A leucine near the end of a helix lay at the heart of the site on the target, the CYTH domain protein from Pirellula sp. SH-Sr6A. A loop histidine and several strand residues flanked it. All structures and binding outcomes described here were computed, and none was measured.

Target sequence: MCDRRERSHTFQFEPVSICKSEEAVGREPLEAECKFRVENAAHLEAKLLGVHAKFVGREHHCDTYLRHPARDFRTTDEALRIREIDGRPHVTYKGPRQPGPIKIRPEIELPLVPDTSTEWFQIWECLGFQIAAKVEKHRDIYQVEQEGRLLTVTIDRVDNLGVFAEIERVVGSSEEAEMAQRDILALAELLGLHGVERRSYLGLLLEKSTDEA

Starting 73-residue minibinder: SILQELREASRFLLRKLGIGDVEEVEFPDGSIAFRVLSDPGLEVLYDASVSDEENVRRGRDFNAQLEEFAAAQ

Structure prediction before any mutation:
């Protein structure tokens, strides 16, 4: 019994008799999101208040992205990072994007024990990972409800890159992702968000460094 | 203008929460004030002489206060 469980962690194709929700335990949900360039953060915030957005809070993010020793994450479309949110560390893995007009990808994120970032970096360094880049930003977080469905809107002031907004929702299926896409694009229209940016902050930062050289 | 957008946002939230006894004043310099008459400490001034960021902060605070007030009714 125990031996099969140990081997079958990768067996997410679920025993026939077990309900899907139990098989989904331990699976990270999909994140559906769209990023926009923002010229006037205060104007966007006023529009958010006009659609009854609730301000959730502010976070300071210090993200350190890791490079895998053998897999080229640019080719595989993966990411691994340590994110410190106001000094509290988290580890995030992002899987490959699904095709489509907005970003939909698996995301696994876990909080880490406070004050252990150094040790986690040492662990990954021993396994051959290297620091690829650091991205620092301040994020304002709003929640907006439309027709009983919740969306998160963030305003990011990203060091060396400028101001961006993201509209996002965590979803559990492709059907939910399609609805999320419609809801995201509809809210973007209401907020006057037009400058869709498909590149990650990491990608933008790396491109800027190359161009300035 | 951002003051006008904040004005409309405040009007809409007040209506949504059913808060009807409200004084709204527009000043010659374009500043806009709201005050809930049944709770004089519940007020906001969107001030033409301060930054857009400060006025947005005032709007966020006012919205939070309005929701607390409505929930206490």
């Amino acid at each position: 019994m125990c031996d099969r469980r140990e081997r079958s962690h990768t067996f997410q194709f679920e025993p026939v008799s077990i309900c899907k929700s139990e098989e989904a335990v331990g699976r990270e949900p999909l994140e559906a999101e769209c990023k926009f360039r923002v010229e006037n953060a205060a104007h966007l915030e006023a529009k958010l208040l006009g659609v009854h957005a609730k301000f959730v809070g502010r976070e300071h993010h210090c993200d350190t992205y890791l490079r895998h020793p053998a897999r080229d994450f640019r080719t595989t479309d993966e990411a691994l990072r340590i994110r410190e949110i106001d000094g509290r560390p988290h580890v995030t893995y992002k899987g490959p994007r699904q095709p489509g007009p907005i970003k939909i990808r698996p995301e696994i994120e876990l909080p880490l024990v406070p004050d252990t970032s150094t040790e986690w970096f040492q662990i990954w360094e021993c396994l051959g990972f290297q620091i690829a880049a650091k991205v620092e930003k301040h994020r304002d977080i709003y929640q907006v409800e439309q027709e009983g469905r919740l969306l998160t809107v963030t305003i990011d002031r990203v060091d060396n890159l400028g101001v961006f907004a993201e509209i996002e929702r965590v979803v559990g299926s492709s059907e939910e992702a399609e609805m999320a896409q419609r809801d995201i694009l509809a809210l973007a229209e209401l907020l006057g968000l037009h400058g869709v940016e498909r590149r990650s902050y990491l990608g933008l930062l790396l491109e800027k460094s190359t161009d300035e050289a | 203008s951002i003051l006008q957008e904040l004005r409309e946002a405040s009007r809409f939230l007040l209506r949504k929460l059913g808060i009807g006894d409200v004084e709204e004043v527009e000043f010659p310099d374009g500043s806009i004030a709201f005050r809930v008459l049944s709770d004089p400490g519940l007020e906001v001034l969107y001030d033409a002489s301060v930054s857009d960021e400060e006025n947005v902060r005032r709007g966020r605070d006012f919205n939070a206060q309005l929701e607390e007030f409505a929930a206490a009714q």

The binder's first helix ran along the target helix, with I2 against target A42 and H43, E5 against H43, L6 against A46 and A9 against the central leucine, L49. Binder F12 and K16 reached the target loop at H52. From the second helix, V56 rested on target A42 and E45. Binder R60 formed a salt bridge with target E45, hydrogen-bonded to Y142 and lay against L49, F55 and Y142, close to the like charge of R58.

Benchmarked against the start, the K16T+G59H+R60W mutant ranked far lower for predicted binding. It could not be placed reliably on the target. Tryptophan cannot form arginine's salt bridge, and histidine adds bulk where binder G59 had grazed target L49, so either may have contributed. The start remained the working design.

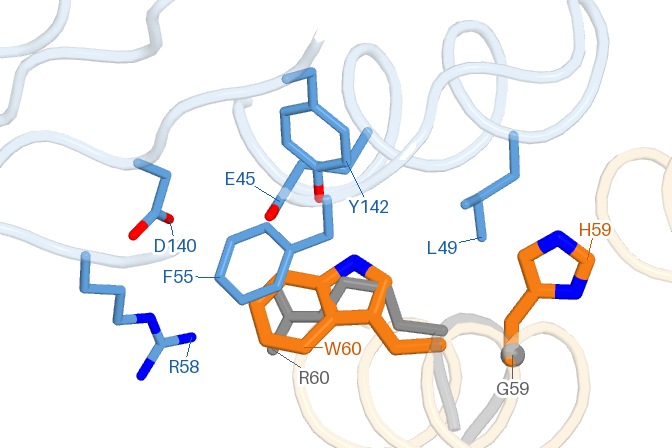
R60W and G59H laid onto the earlier pose near target E45, L49, F55 and Y142, with old side chains gray, new ones orange and target residues blue. Throughout, dashed lines are the polar contacts of just the one model drawn; only those that persist from model to model count as bonds in the text.

With I2V+F12M, modelled binding got far better. Binder V2 kept the contacts with target A42 and H43, while M12 only brushed G50 and H52, where phenylalanine had pressed on H52. Slimmer side chains may have let the helix settle, though the contacts do not explain so large a gain. This became the working design.

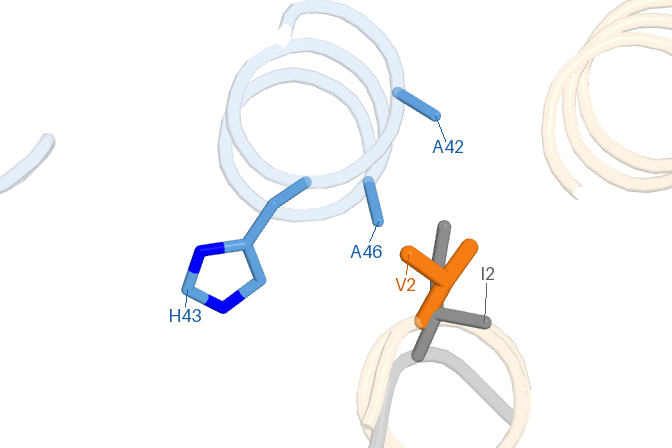
I2V beside target A42, H43 and A46.

Against the target, E5L+M12L+G20T made for a better predicted binder. Binder L5 still lay against target H43, A46 and K47, giving up glutamate's hydrogen bond to H43 and salt bridge with K47. Nonpolar packing may suit this patch. Binder L12 remained marginal, and loop residue T20 made no steady contact. All three swaps were carried into the working design.

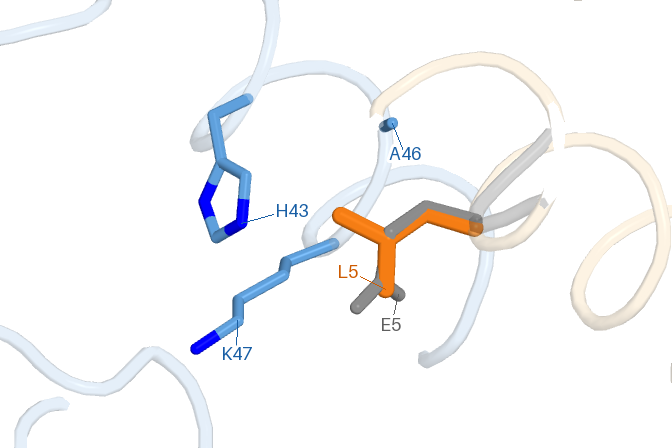
E5L beside target H43, A46 and K47.

L5I+A9V+K16S was predicted to be strongly affinity-reducing. Binder I5 kept leucine's partners and V9 reached target G50 as well as L49, but S16 let go of H52. Binder R60 also lost its salt bridge with target E45, its F55 contact and its hydrogen bond to Y142, suggesting a shift across the interface.

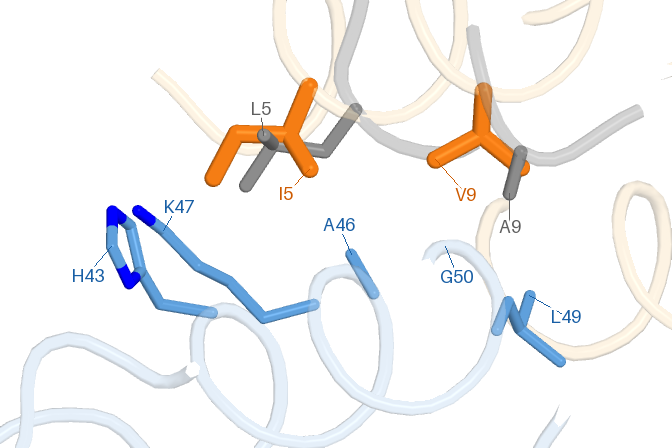
L5I and A9V along target H43, A46, K47, L49 and G50.

Introducing V56I+E67H into the working design lowered its expected affinity. Binder I56 added target A46 to its contacts and binder D52 met A42, while H67 lost glutamate's faint touch on target K54. The added contacts brought no net benefit, and the cause of the decline was unclear.

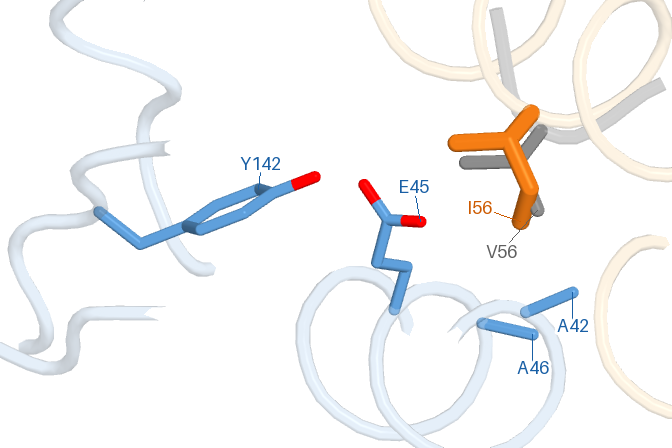
V56I among target A42, E45, A46 and Y142.

As a result of L5I+A9V, much computed affinity was lost, so this pair did harm even without K16S. Binder I5 held its partners and V9 again reached target G50, while binder K16 left H52 and R60 lost its E45 salt bridge and its packing against Y142. Side chains that branch near the backbone may have pushed the helices apart.

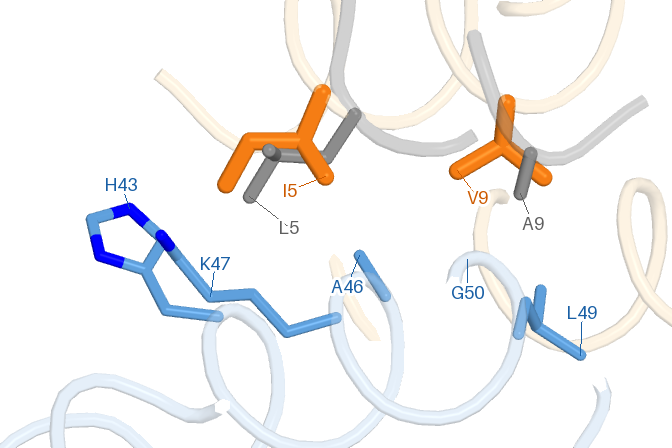
L5I and A9V facing target H43, A46, K47, L49 and G50.

Compared with the working design, V2Y+L12R ranked far lower for predicted binding. Binder Y2 stayed on target A42 and H43, and R12 gained a hydrogen bond to the G50 backbone, but binder L5 slipped off K47. The larger side chains may have displaced the first helix.

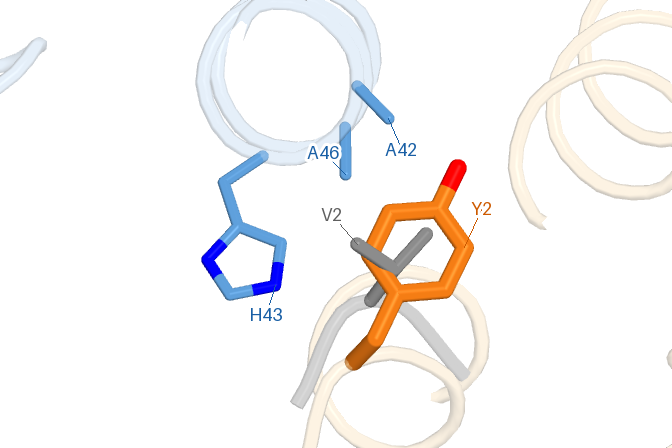
V2Y beside target A42, H43 and A46.

When it came to L6I+A9T, modelled binding got far worse. Binder I6 only skimmed target A46, T9 reached G50 in addition to L49, and L5 lost K47. As with valine, a branched residue at binder position 9 may have been too large for close approach.

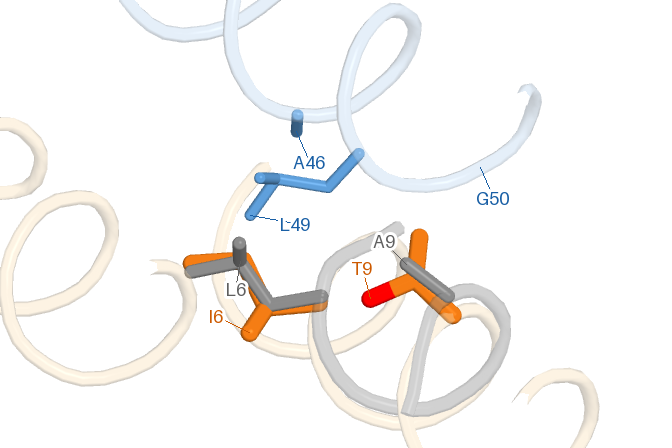
L6I and A9T facing target A46, L49 and G50.

L13G+K16S+G59F made for a far worse predicted binder, with no dependable pose. Binder L13 and K16 had both rested on target H52, so trimming them probably removed support there. Glycine also tends to loosen a helix, and binder F59 may have crowded target L49.

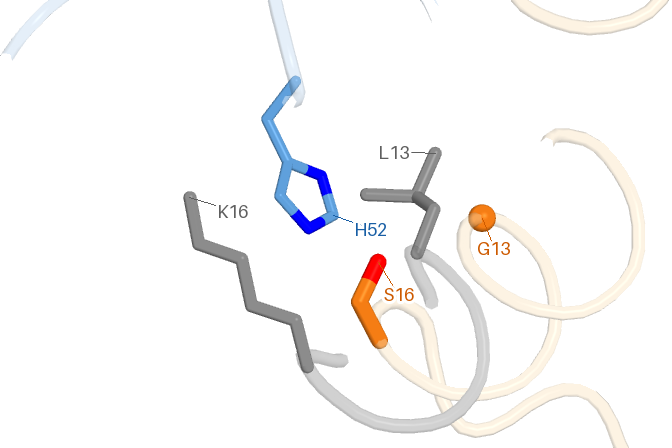
L13G and K16S near target H52.

The prediction for L5F+L12I was a large reduction in affinity. Binder F5 kept target H43, A46 and K47, and I12 sat more firmly on H52 than leucine had. These contacts did not account for the loss.

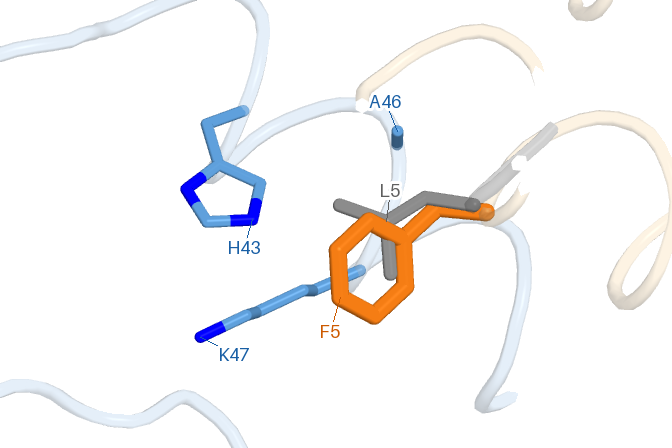
L5F beside target H43, A46 and K47.

Introducing V2Q+L12K+L13V lowered computed affinity. Binder Q2 added hydrogen bonds to the backbone of target A42 and H43, K12 grazed only G50, and V13 stayed on H52. Elsewhere, binder L17 met target H52, binder D52 met A42 and binder E53 formed a salt bridge with R58. However, binder L5 left A46 and K47 and V56 left A42, and that lost packing may have outweighed the gains.

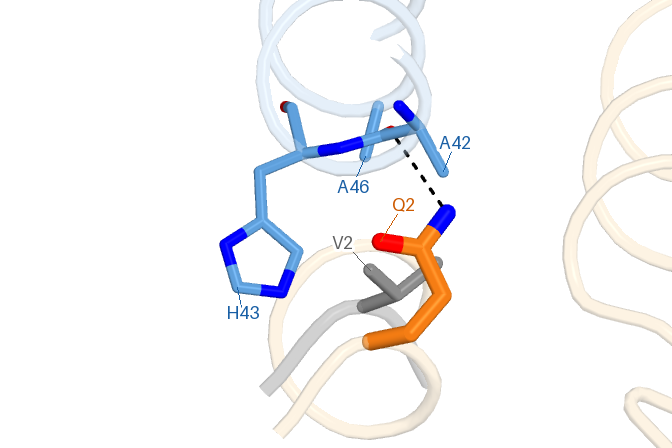
V2Q beside target A42, H43 and A46.

As a result of L5I+N63S, predicted affinity was lost. Binder I5 kept the same partners, and S63, like asparagine, hardly reached target L49, so the contacts offered no explanation. The drop was smaller than with L5I+A9V, hinting that valine had added to that loss.

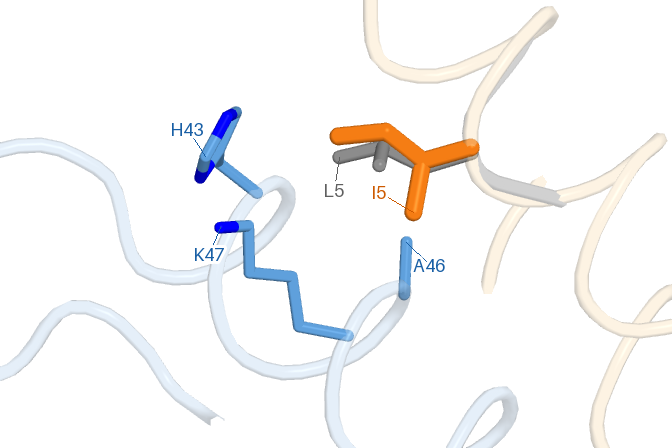
L5I beside target H43, A46 and K47.

Set against the working design, L5N+R60P+E67G ranked far lower for modelled binding and gave no reliable pose. Proline cannot supply the interactions of binder R60 and, like glycine, probably disturbed the second helix. Asparagine also put a short polar group where binder L5 had packed.

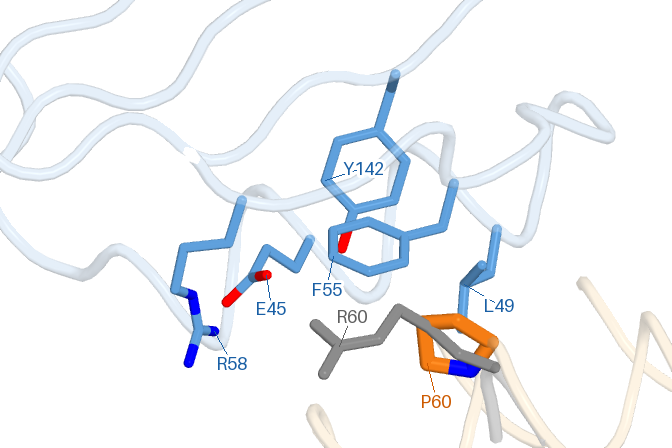
R60P laid onto the earlier pose near target E45, L49, F55, R58 and Y142.

With L12F+N63D, predicted binding got far worse. Binder F12 pressed on target H52 again, and D63 remained at the edge of L49. Together with the earlier gain from I2V+F12M, this suggested that phenylalanine fitted poorly here, although neither mutant isolated it.

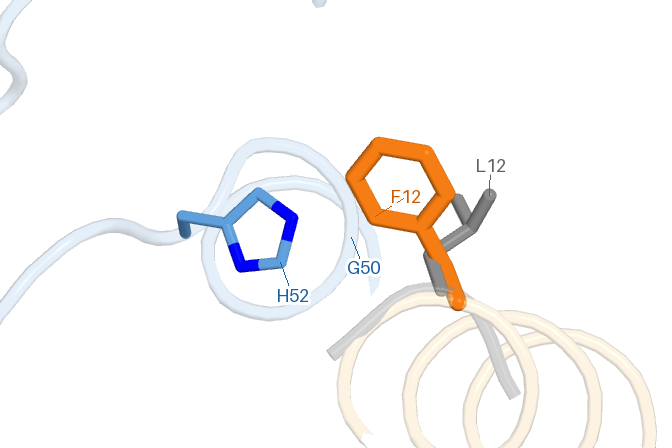
L12F near target G50 and H52.

V56F+N63M made for a far worse computed binder, whose position on the target was uncertain. Binder V56 had sat against target A42 and E45, where a ring may not fit. Methionine also lengthened a side chain that had only brushed target L49.

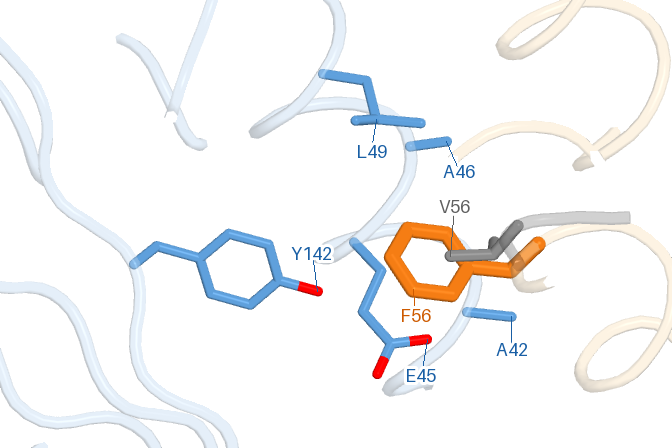
V56F among target A42, E45, A46, L49 and Y142.

L5Q+R60H was modelled as strongly affinity-reducing, and no trustworthy pose emerged. Histidine is shorter than arginine and mostly uncharged, making it an unlikely partner for target E45. Glutamine may also have weakened the packing at binder position 5.

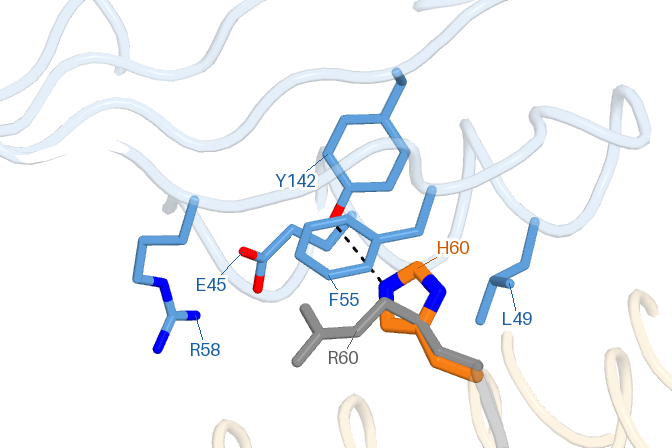
R60H among target E45, L49, F55, R58 and Y142.

Introducing V2W+R60N+E67D sharply lowered expected affinity and left the pose unresolved. Asparagine lacks the reach and charge of binder R60, though the bulk of W2 near target A42 and H43 could also have mattered. Binder E67 had made only slight contact with target K54.

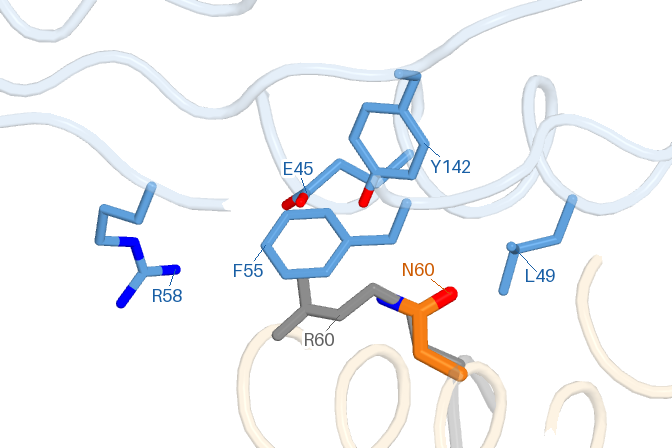
R60N laid onto the earlier pose near target E45, L49, F55, R58 and Y142.

As a result of A9L+V56Y, a great deal of predicted affinity was lost, and the mutant had no convincing placement. Both swaps enlarged side chains that faced the target helix, binder A9 at L49 and V56 at A42 and E45, so crowding was a plausible cause.

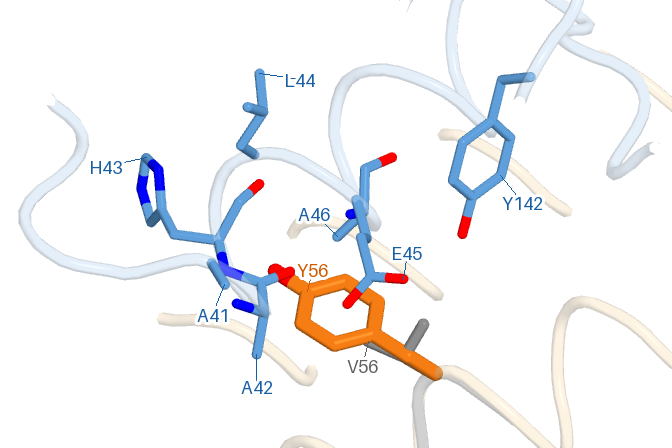
V56Y laid onto the earlier pose near target A42, E45, A46 and Y142.

The best design overall carried I2V+E5L+F12L+G20T. It ranked far above the start for predicted binding, and its interface was modelled with confidence.

Final sequence: SVLQLLREASRLLLRKLGITDVEEVEFPDGSIAFRVLSDPGLEVLYDASVSDEENVRRGRDFNAQLEEFAAAQ

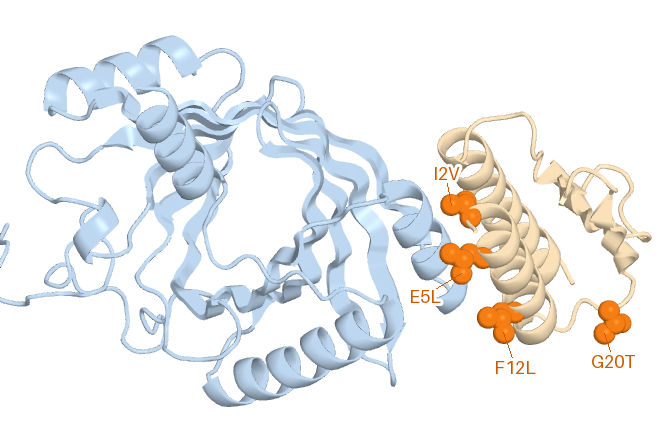
The whole final complex, with the target pale blue, the binder pale orange and side chains that differ from the start as orange spheres.

The predictions favored a close-fitting row of modest nonpolar side chains along the target helix: binder V2 on target A42 and H43, L5 on H43, A46 and K47, L6 on A46, and a small A9 on L49. Binder L13 and K16 supplied long side chains against target H52. On the second helix, the preferred residues were a compact V56 against target A42 and E45, and R60, which combined a charge for E45, a hydrogen bond for Y142 and a long stem for packing on L49 and F55. Binder position 12 needed only a light touch, from leucine or methionine.

Because swaps came in groups, these individual preferences remained inferences. The predictions disfavored mutants that replaced binder R60, enlarged A9, V56 or G59, shortened L13 or K16, put isoleucine at 5 or 6, or placed aromatic rings at 2, 5 or 12. New hydrogen bonds and salt bridges brought no predicted advantage when packing along the target helix was lost with them.